Designing a minibinder for an antitoxin toxin-binding domain

The target is the antitoxin Xre/MbcA/ParS-like toxin-binding domain-containing protein from Gammaproteobacteria.

Target sequence: MEIEMAISDTPPEHIVQSALLQNKAESAVGLKIACRIIQQWGASADQIEQILNLPYDLCQEAIEMAEVSLQPDQLHRIALVLDIHASLRSLFMNPDNVKGFITMQNYNAFFAGQTPLELLASGDMDELIRLKEHLSGLLIS

Starting binder: SALTPEQIATILRIGGDAETKVLRREIVRAEEEGPLSDEAVIDRIVDLAARLLARHNARVAYEAYNQ

Modelled complex:
């Protein structure tokens, strides 16, 4: 390990947003990976559009894109999806358990009876941030 | 559904040495077995790519924060 950031050293969110996927080629790869992840979660086309704030047709086009220009909001949502997935894979050794977690009603206070997928698909950036931070807390506890 | 050569090159450019070697090995193995049609192999590549991209974003943000 040359550099390893501890979870307590995580930059403030506004700094993360300003540093998102630095160029159009990274954006294209990030988009393709994020779209694949959300599809693996079992999201409908409408849910994918709400999570990423972009047309579903763009996820299909991303397969062959070398570059793409995305809005800062869309880039931030992609970064959050990547972070959430990485956290879930750290929590659940079996990938089937990630889908199980994401699609299962959860009655603890954080989810209030919604599935995590329903929470993410609200279209609200704050809900993606809340889930990312929640999962980060589970990893350090 | 498969990553393009350009997308693979982008991931390899931004990844760390150990993770890049793992990704490169998984891609070569999948191509030797045929096109990337094995969903389990594709899922492993996606998992690794997501981790590499997330760490890349965190590293860039951390460097910007410390300027």
């Amino acid at each position: 390990m040359e550099i390893e950031m501890a979870i307590s050293d995580t930059p403030p969110e506004h700094i993360v947003q300003s540093a998102l996927l630095q160029n159009k080629a990274e954006s294209a790869v990030g988009l393709k990976i994020a779209c694949r992840i959300i599809q693996q979660w079992g999201a409908s086309a409408d849910q994918i559009e709400q999570i990423l704030n972009l047309p579903y047709d763009l996820c299909q086009e991303a397969i062959e894109m070398a570059e793409v220009s995305l809005q800062p909001d869309q880039l931030h949502r992609i970064a959050l999806v990547l972070d959430i997935h990485a956290s879930l894979r750290s929590l659940f050794m079996n990938p089937d358990n990630v889908k199980g977690f994401i699609t299962m009603q959860n009655y603890n206070a954080f989810f209030a009876g919604q599935t995590p997928l329903e929470l993410l698909a609200s279209g609200d950036m704050d809900e993606l941030i809340r889930l990312k931070e929640h999962l980060s807390g589970l990893l350090i506890s | 559904s498969a990553l393009t050569p350009e997308q693979i090159a982008t991931i390899l450019r931004i990844g760390g040495d150990a993770e890049t070697k793992v990704l490169r090995r998984e891609i070569v193995r999948a191509e030797e077995e045929g096109p990337l049609s094995d969903e389990a192999v594709i899922d492993r590549i996606v998992d690794l790519a997501a981790r590499l991209l997330a760490r890349h974003n965190a590293r860039v943000a951390y460097e910007a924060y410390n300027q």

All structures and binding outcomes here are computed, and none is measured.

Q: What does L to K at position 53 do?

A: L53 lies in the binder's third helix and has no known contacts, because the starting design cannot be placed reliably on the target. The candidate is a poorer predicted binder and is dropped. Its placement is just as uncertain, so no contact explains the result.

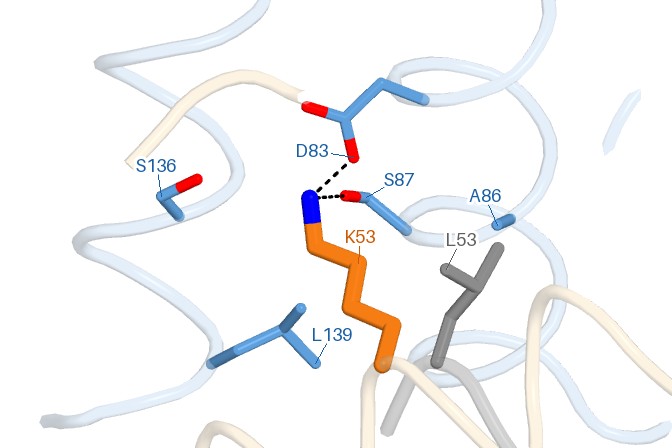
L to K at position 53 near target D83, A86 and S87 in overlaid models, with the old side chain gray, the new one orange and target residues blue. The close-ups each come from a single predicted structure, whose polar contacts are dashed; a bond that most other predictions lack is treated as absent in the text.

Q: What about I to D at position 42?

A: I42, in the same helix, also has no known partner. The predicted effect is large and positive, and this candidate becomes the incumbent. The binder now has a defined position, with D42 grazing target R36. An acid near that arginine may help orient it, though so light a contact hardly explains the whole gain.

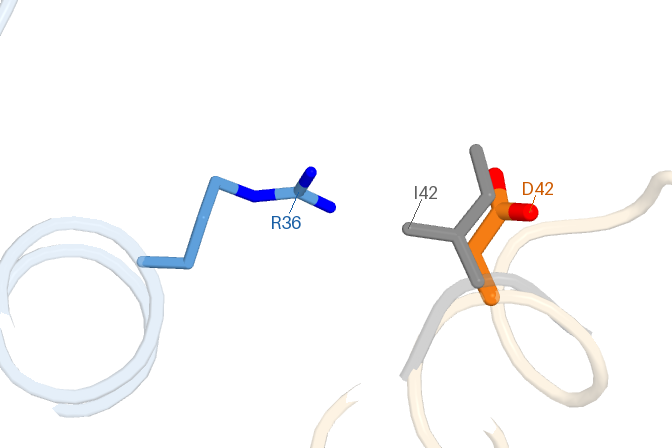
I to D at position 42, with target R36.

Q: How does Y to R at position 65 fare?

A: Near the end of the third helix, Y65 rests against target P11, P12 and I15. The candidate is far less likely to bind, by the model, and is discarded. It no longer docks convincingly. Those nonpolar residues may suit an aromatic ring better than a charged chain in this arrangement.

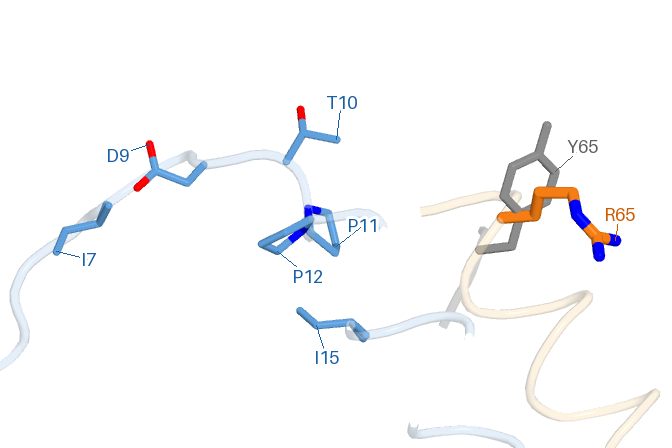
Y to R at position 65, with target P11, P12 and I15.

Q: What follows from Q to E at position 7?

A: Q7, in the first helix, lies against target V29 and K32, and hydrogen bonds to K32 and the backbone of target A62 and M65. The candidate is a better predicted binder and takes over as incumbent. E7 keeps the packing and forms a salt bridge with K32. The binder shifts, and its D43 trades target R89 for R36. The new charge pairs probably outweigh the lost hydrogen bonds.

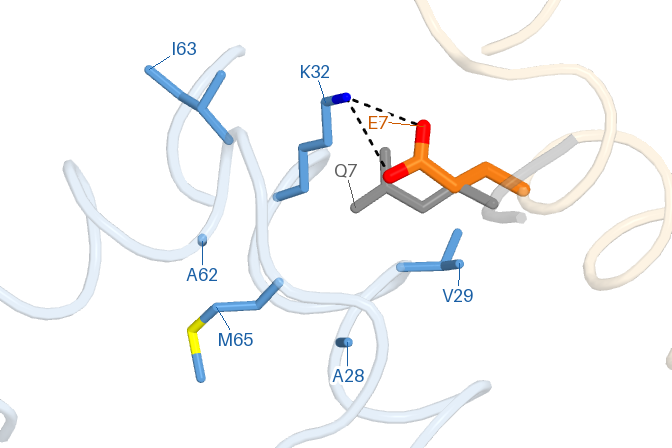
Q to E at position 7, with target V29, K32, A62 and M65.

Q: What if P to K at position 5, E to D at position 19, E to D at position 33 and Y to R at position 65 come together?

A: The first three residues have no steady hold on the target, while Y65 now packs against target P72 and hydrogen bonds to the D73 backbone. The predicted effect is strongly negative, so the incumbent stays. The binder moves, R65 only brushes target P12, and the other three remain unengaged. This candidate alone cannot assign the blame.

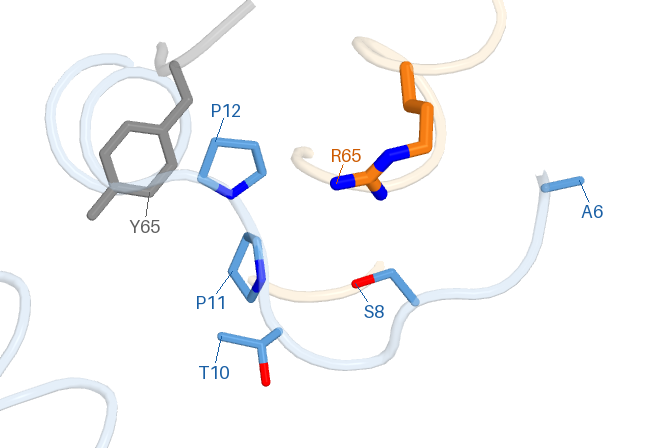
Y to R at position 65 in overlaid models, with target T10, P11 and P12.

Q: And Y to R at position 65 by itself, on this incumbent?

A: The mutation removes the same tyrosine contacts with target P72 and D73. The result is a much poorer predicted binder, which is set aside. With no dependable placement left, this mutation looks sufficient to account for the previous loss.

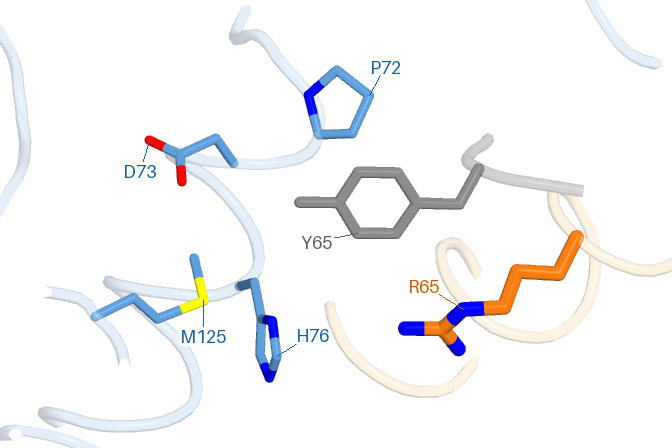
Y to R at position 65 in overlaid models, with target P72 and D73.

Q: What does L to I at position 3 bring?

A: L3, in the binder's opening loop, leans on target K32. By the model, binding becomes far less likely, and the incumbent stands. I3 packs against target I33 instead, and the binder shifts, with its E39 and D42 losing target R36. Isoleucine's branching may prompt the move, but the contacts do not explain the size of the loss.

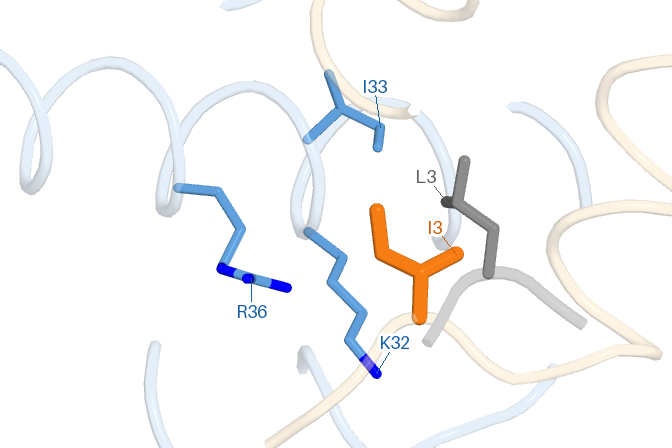
L to I at position 3, with target K32, I33 and R36.

Q: How about E to R at position 6?

A: E6, in the first helix, has no consistent target partner. The predicted effect is negative, and the mutation is not kept. R6 reaches target A66, while binder E39 and D42 again lose target R36. Reversing a charge near the basic K32 and R36 patch may be unfavorable.

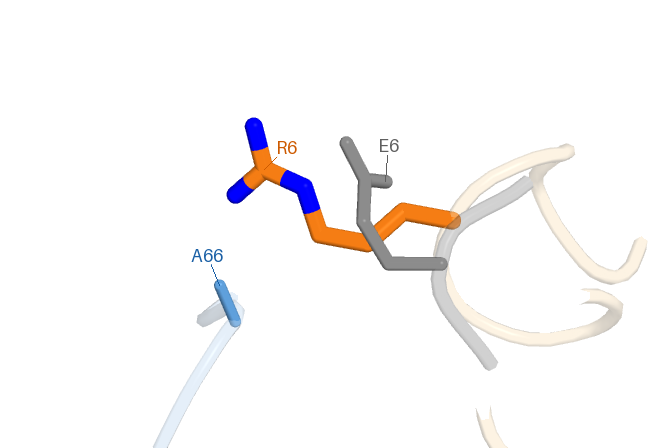
E to R at position 6 in overlaid models, with target A66.

Q: What happens with A to P at position 2?

A: A2, in the opening loop, hydrogen bonds to target K32 through its backbone. Predicted binding is essentially unchanged, and the incumbent remains. P2 keeps that bond, which presumably depends little on the side chain. Binder E39 loses its backbone bond to target R36 at no evident cost.

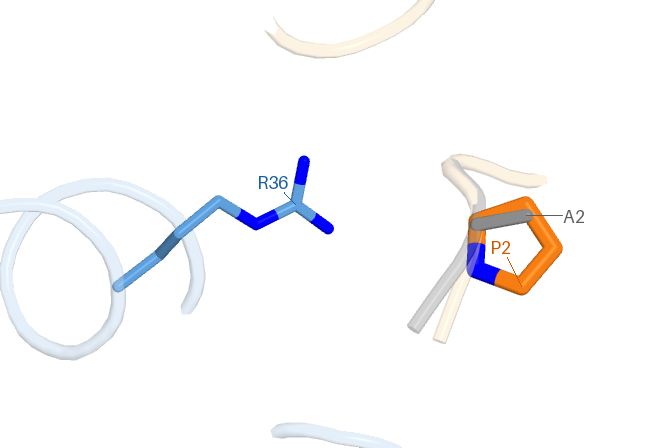
A to P at position 2, with target R36.

Q: What comes of N to R at position 57?

A: N57, in the third helix, sits against target A79. This candidate is a far poorer predicted binder and goes no further. R57 adds packing on target A19 and L20 and a salt bridge with D83, but the binder shifts and its V46 leaves target I37. The long side chain may gain its contacts at the expense of the overall fit.

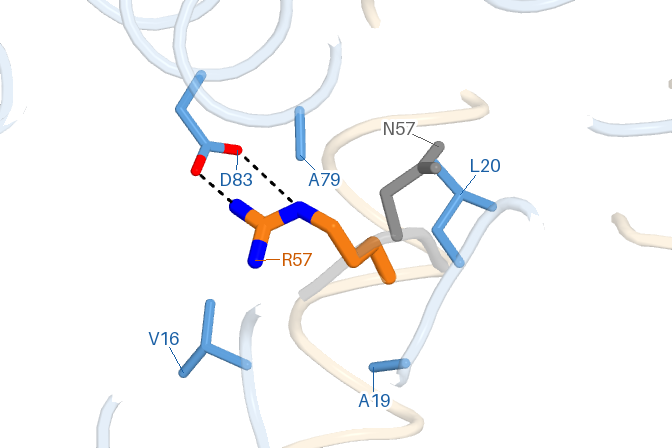
N to R at position 57 in overlaid models, with target A19, L20, A79 and D83.

Q: What is the effect of D to F at position 47?

A: From the third helix, D47 hydrogen bonds to target H85 and both packs and forms a salt bridge with R89. The model makes the candidate less likely to bind, so D47 stays. F47 still packs against R89 but loses both polar links. Binder D43 picks up a salt bridge with R89, apparently without making up the difference.

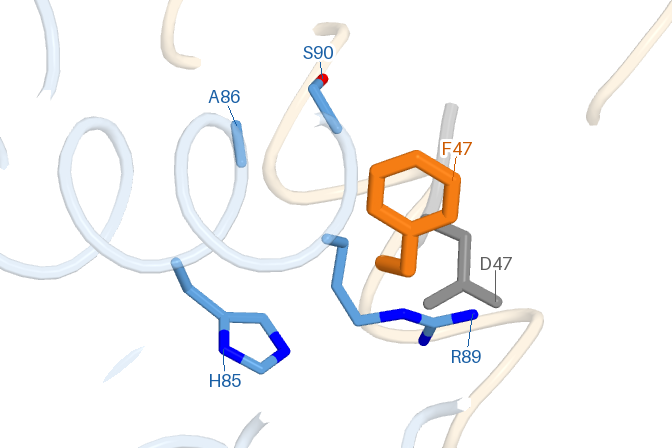
D to F at position 47, with target H85 and R89.

Q: How does E to R at position 7 turn out?

A: E7 packs against target V29 and K32 and pairs with the lysine's charge. The predicted effect is sharply negative, and E7 is retained. The candidate has no trustworthy docking position. Repulsion from K32 would fit the order seen here: glutamate ahead of neutral glutamine, with arginine last.

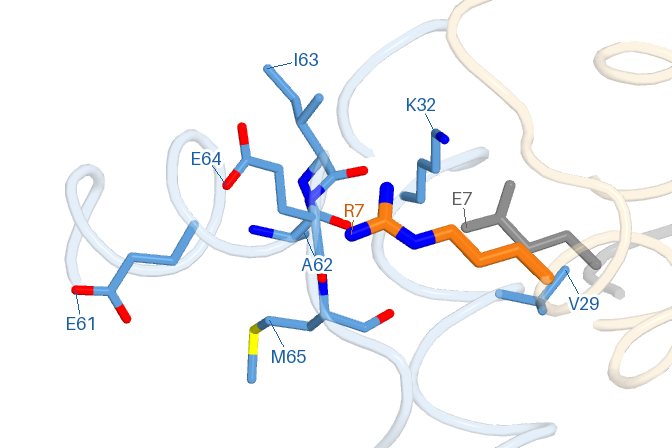
E to R at position 7 in overlaid models, with target V29 and K32.

Q: What about combining L to M at position 23, R to E at position 51, N to P at position 57 and A to L at position 61?

A: L23 has no steady target contact. R51 bonds to target D83 and S87 and packs against A86, N57 touches target A79, and A61 nestles against target P72, L75 and H76. The candidate is much less likely to bind, by the model, and is dropped. It cannot be placed reliably. E51 could repel D83, proline could disrupt the third helix and L61 could crowd its site, but none is tested alone.

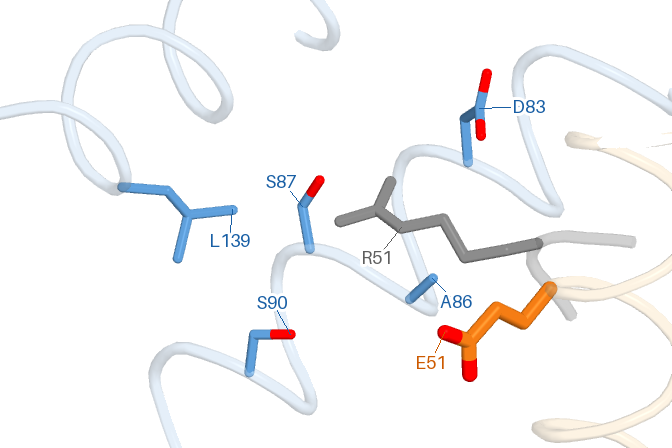
R to E at position 51 in overlaid models, with target D83, A86 and S87.

Q: What does D to Y at position 43 do?

A: D43, in the third helix, forms a salt bridge with target R36 and a hydrogen bond with Q40. The outcome is a poorer predicted binder, leaving the incumbent in place. Y43 lies against target Q40 and P95, and the binder shifts. Ring packing seems an inadequate substitute for the charge pair.

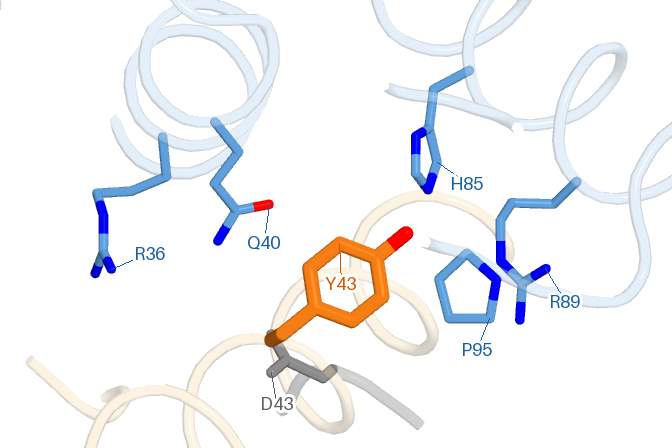
D to Y at position 43, with target R36, Q40 and P95.

Q: What happens with L to I at position 3, E to V at position 31, V to R at position 41 and Y to R at position 65 together?

A: L3 touches target K32, and Y65 holds target P72 and D73. E31 in the second helix and V41 in the third have no steady target contacts. The predicted effect is strongly positive, and all four mutations enter the new incumbent. I3 spans target K32 and I33, while V31, R41 and R65 make no lasting contact. As the binder shifts, its S1 hydrogen bonds to target K32 and E64, and its T10 meets target A25. I3 and R65 each lower predicted binding alone, so the gain appears to depend on context, and no single mutation earns the credit.

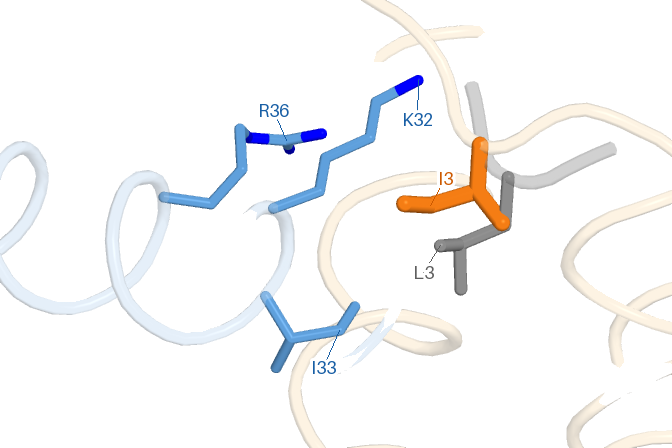
L to I at position 3, with target K32, I33 and R36.

Q: What does K to R at position 21 change?

A: K21, in the second helix, has no regular target contact. The predicted effect is neutral, and the incumbent is kept. R21 is equally unengaged, so swapping one positive residue for another probably matters little here.

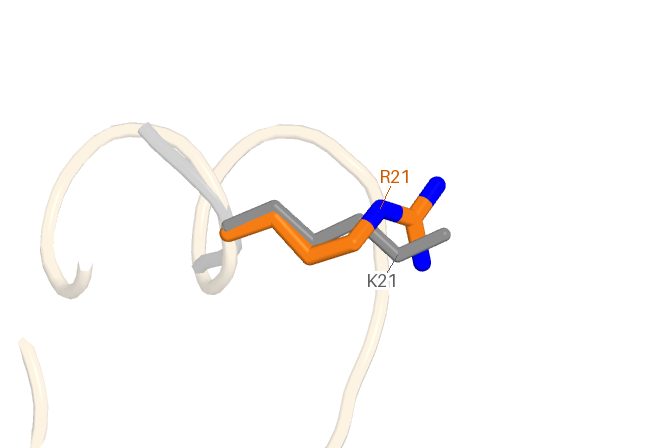
K to R at position 21, with no target residue close enough to draw.

The best design overall is a far better predicted binder than the start and has a confidently modelled interface. It carries I3, E7, V31, R41, D42 and R65.

Final binder: SAITPEEIATILRIGGDAETKVLRREIVRAVEEGPLSDEARDDRIVDLAARLLARHNARVAYEARNQ

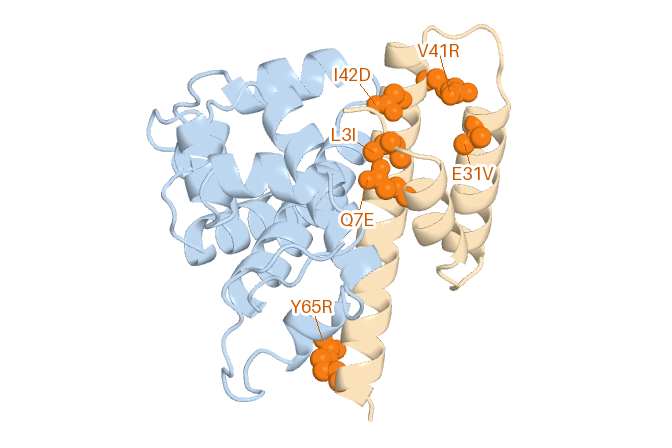
The final complex, with the target pale blue, the binder pale orange and side chains that differ from the start as orange spheres.

Against this target, the predictions favor acids facing its basic residues: binder E7 for K32, D42 and D43 for R36, and D47 for R89 and nearby H85. Binder S1 and the backbone of A2 add hydrogen bonds to target K32.

The modelled packing uses mostly small or aliphatic side chains. Binder I3, V46 and A49 cover target I33, while T10 and I11 meet target V29. Binder A50 lies against target H85, L53 and A54 against L82, and N57 and V60 against L20 and A19, respectively. Most of these positions are not varied alone, so their preferences are less certain.

The predictions argue against arginine at binder positions 6, 7 and 57, and against aromatic rings in place of the acids at 43 and 47. They favor I3 and R65 only in combination with V31 and R41.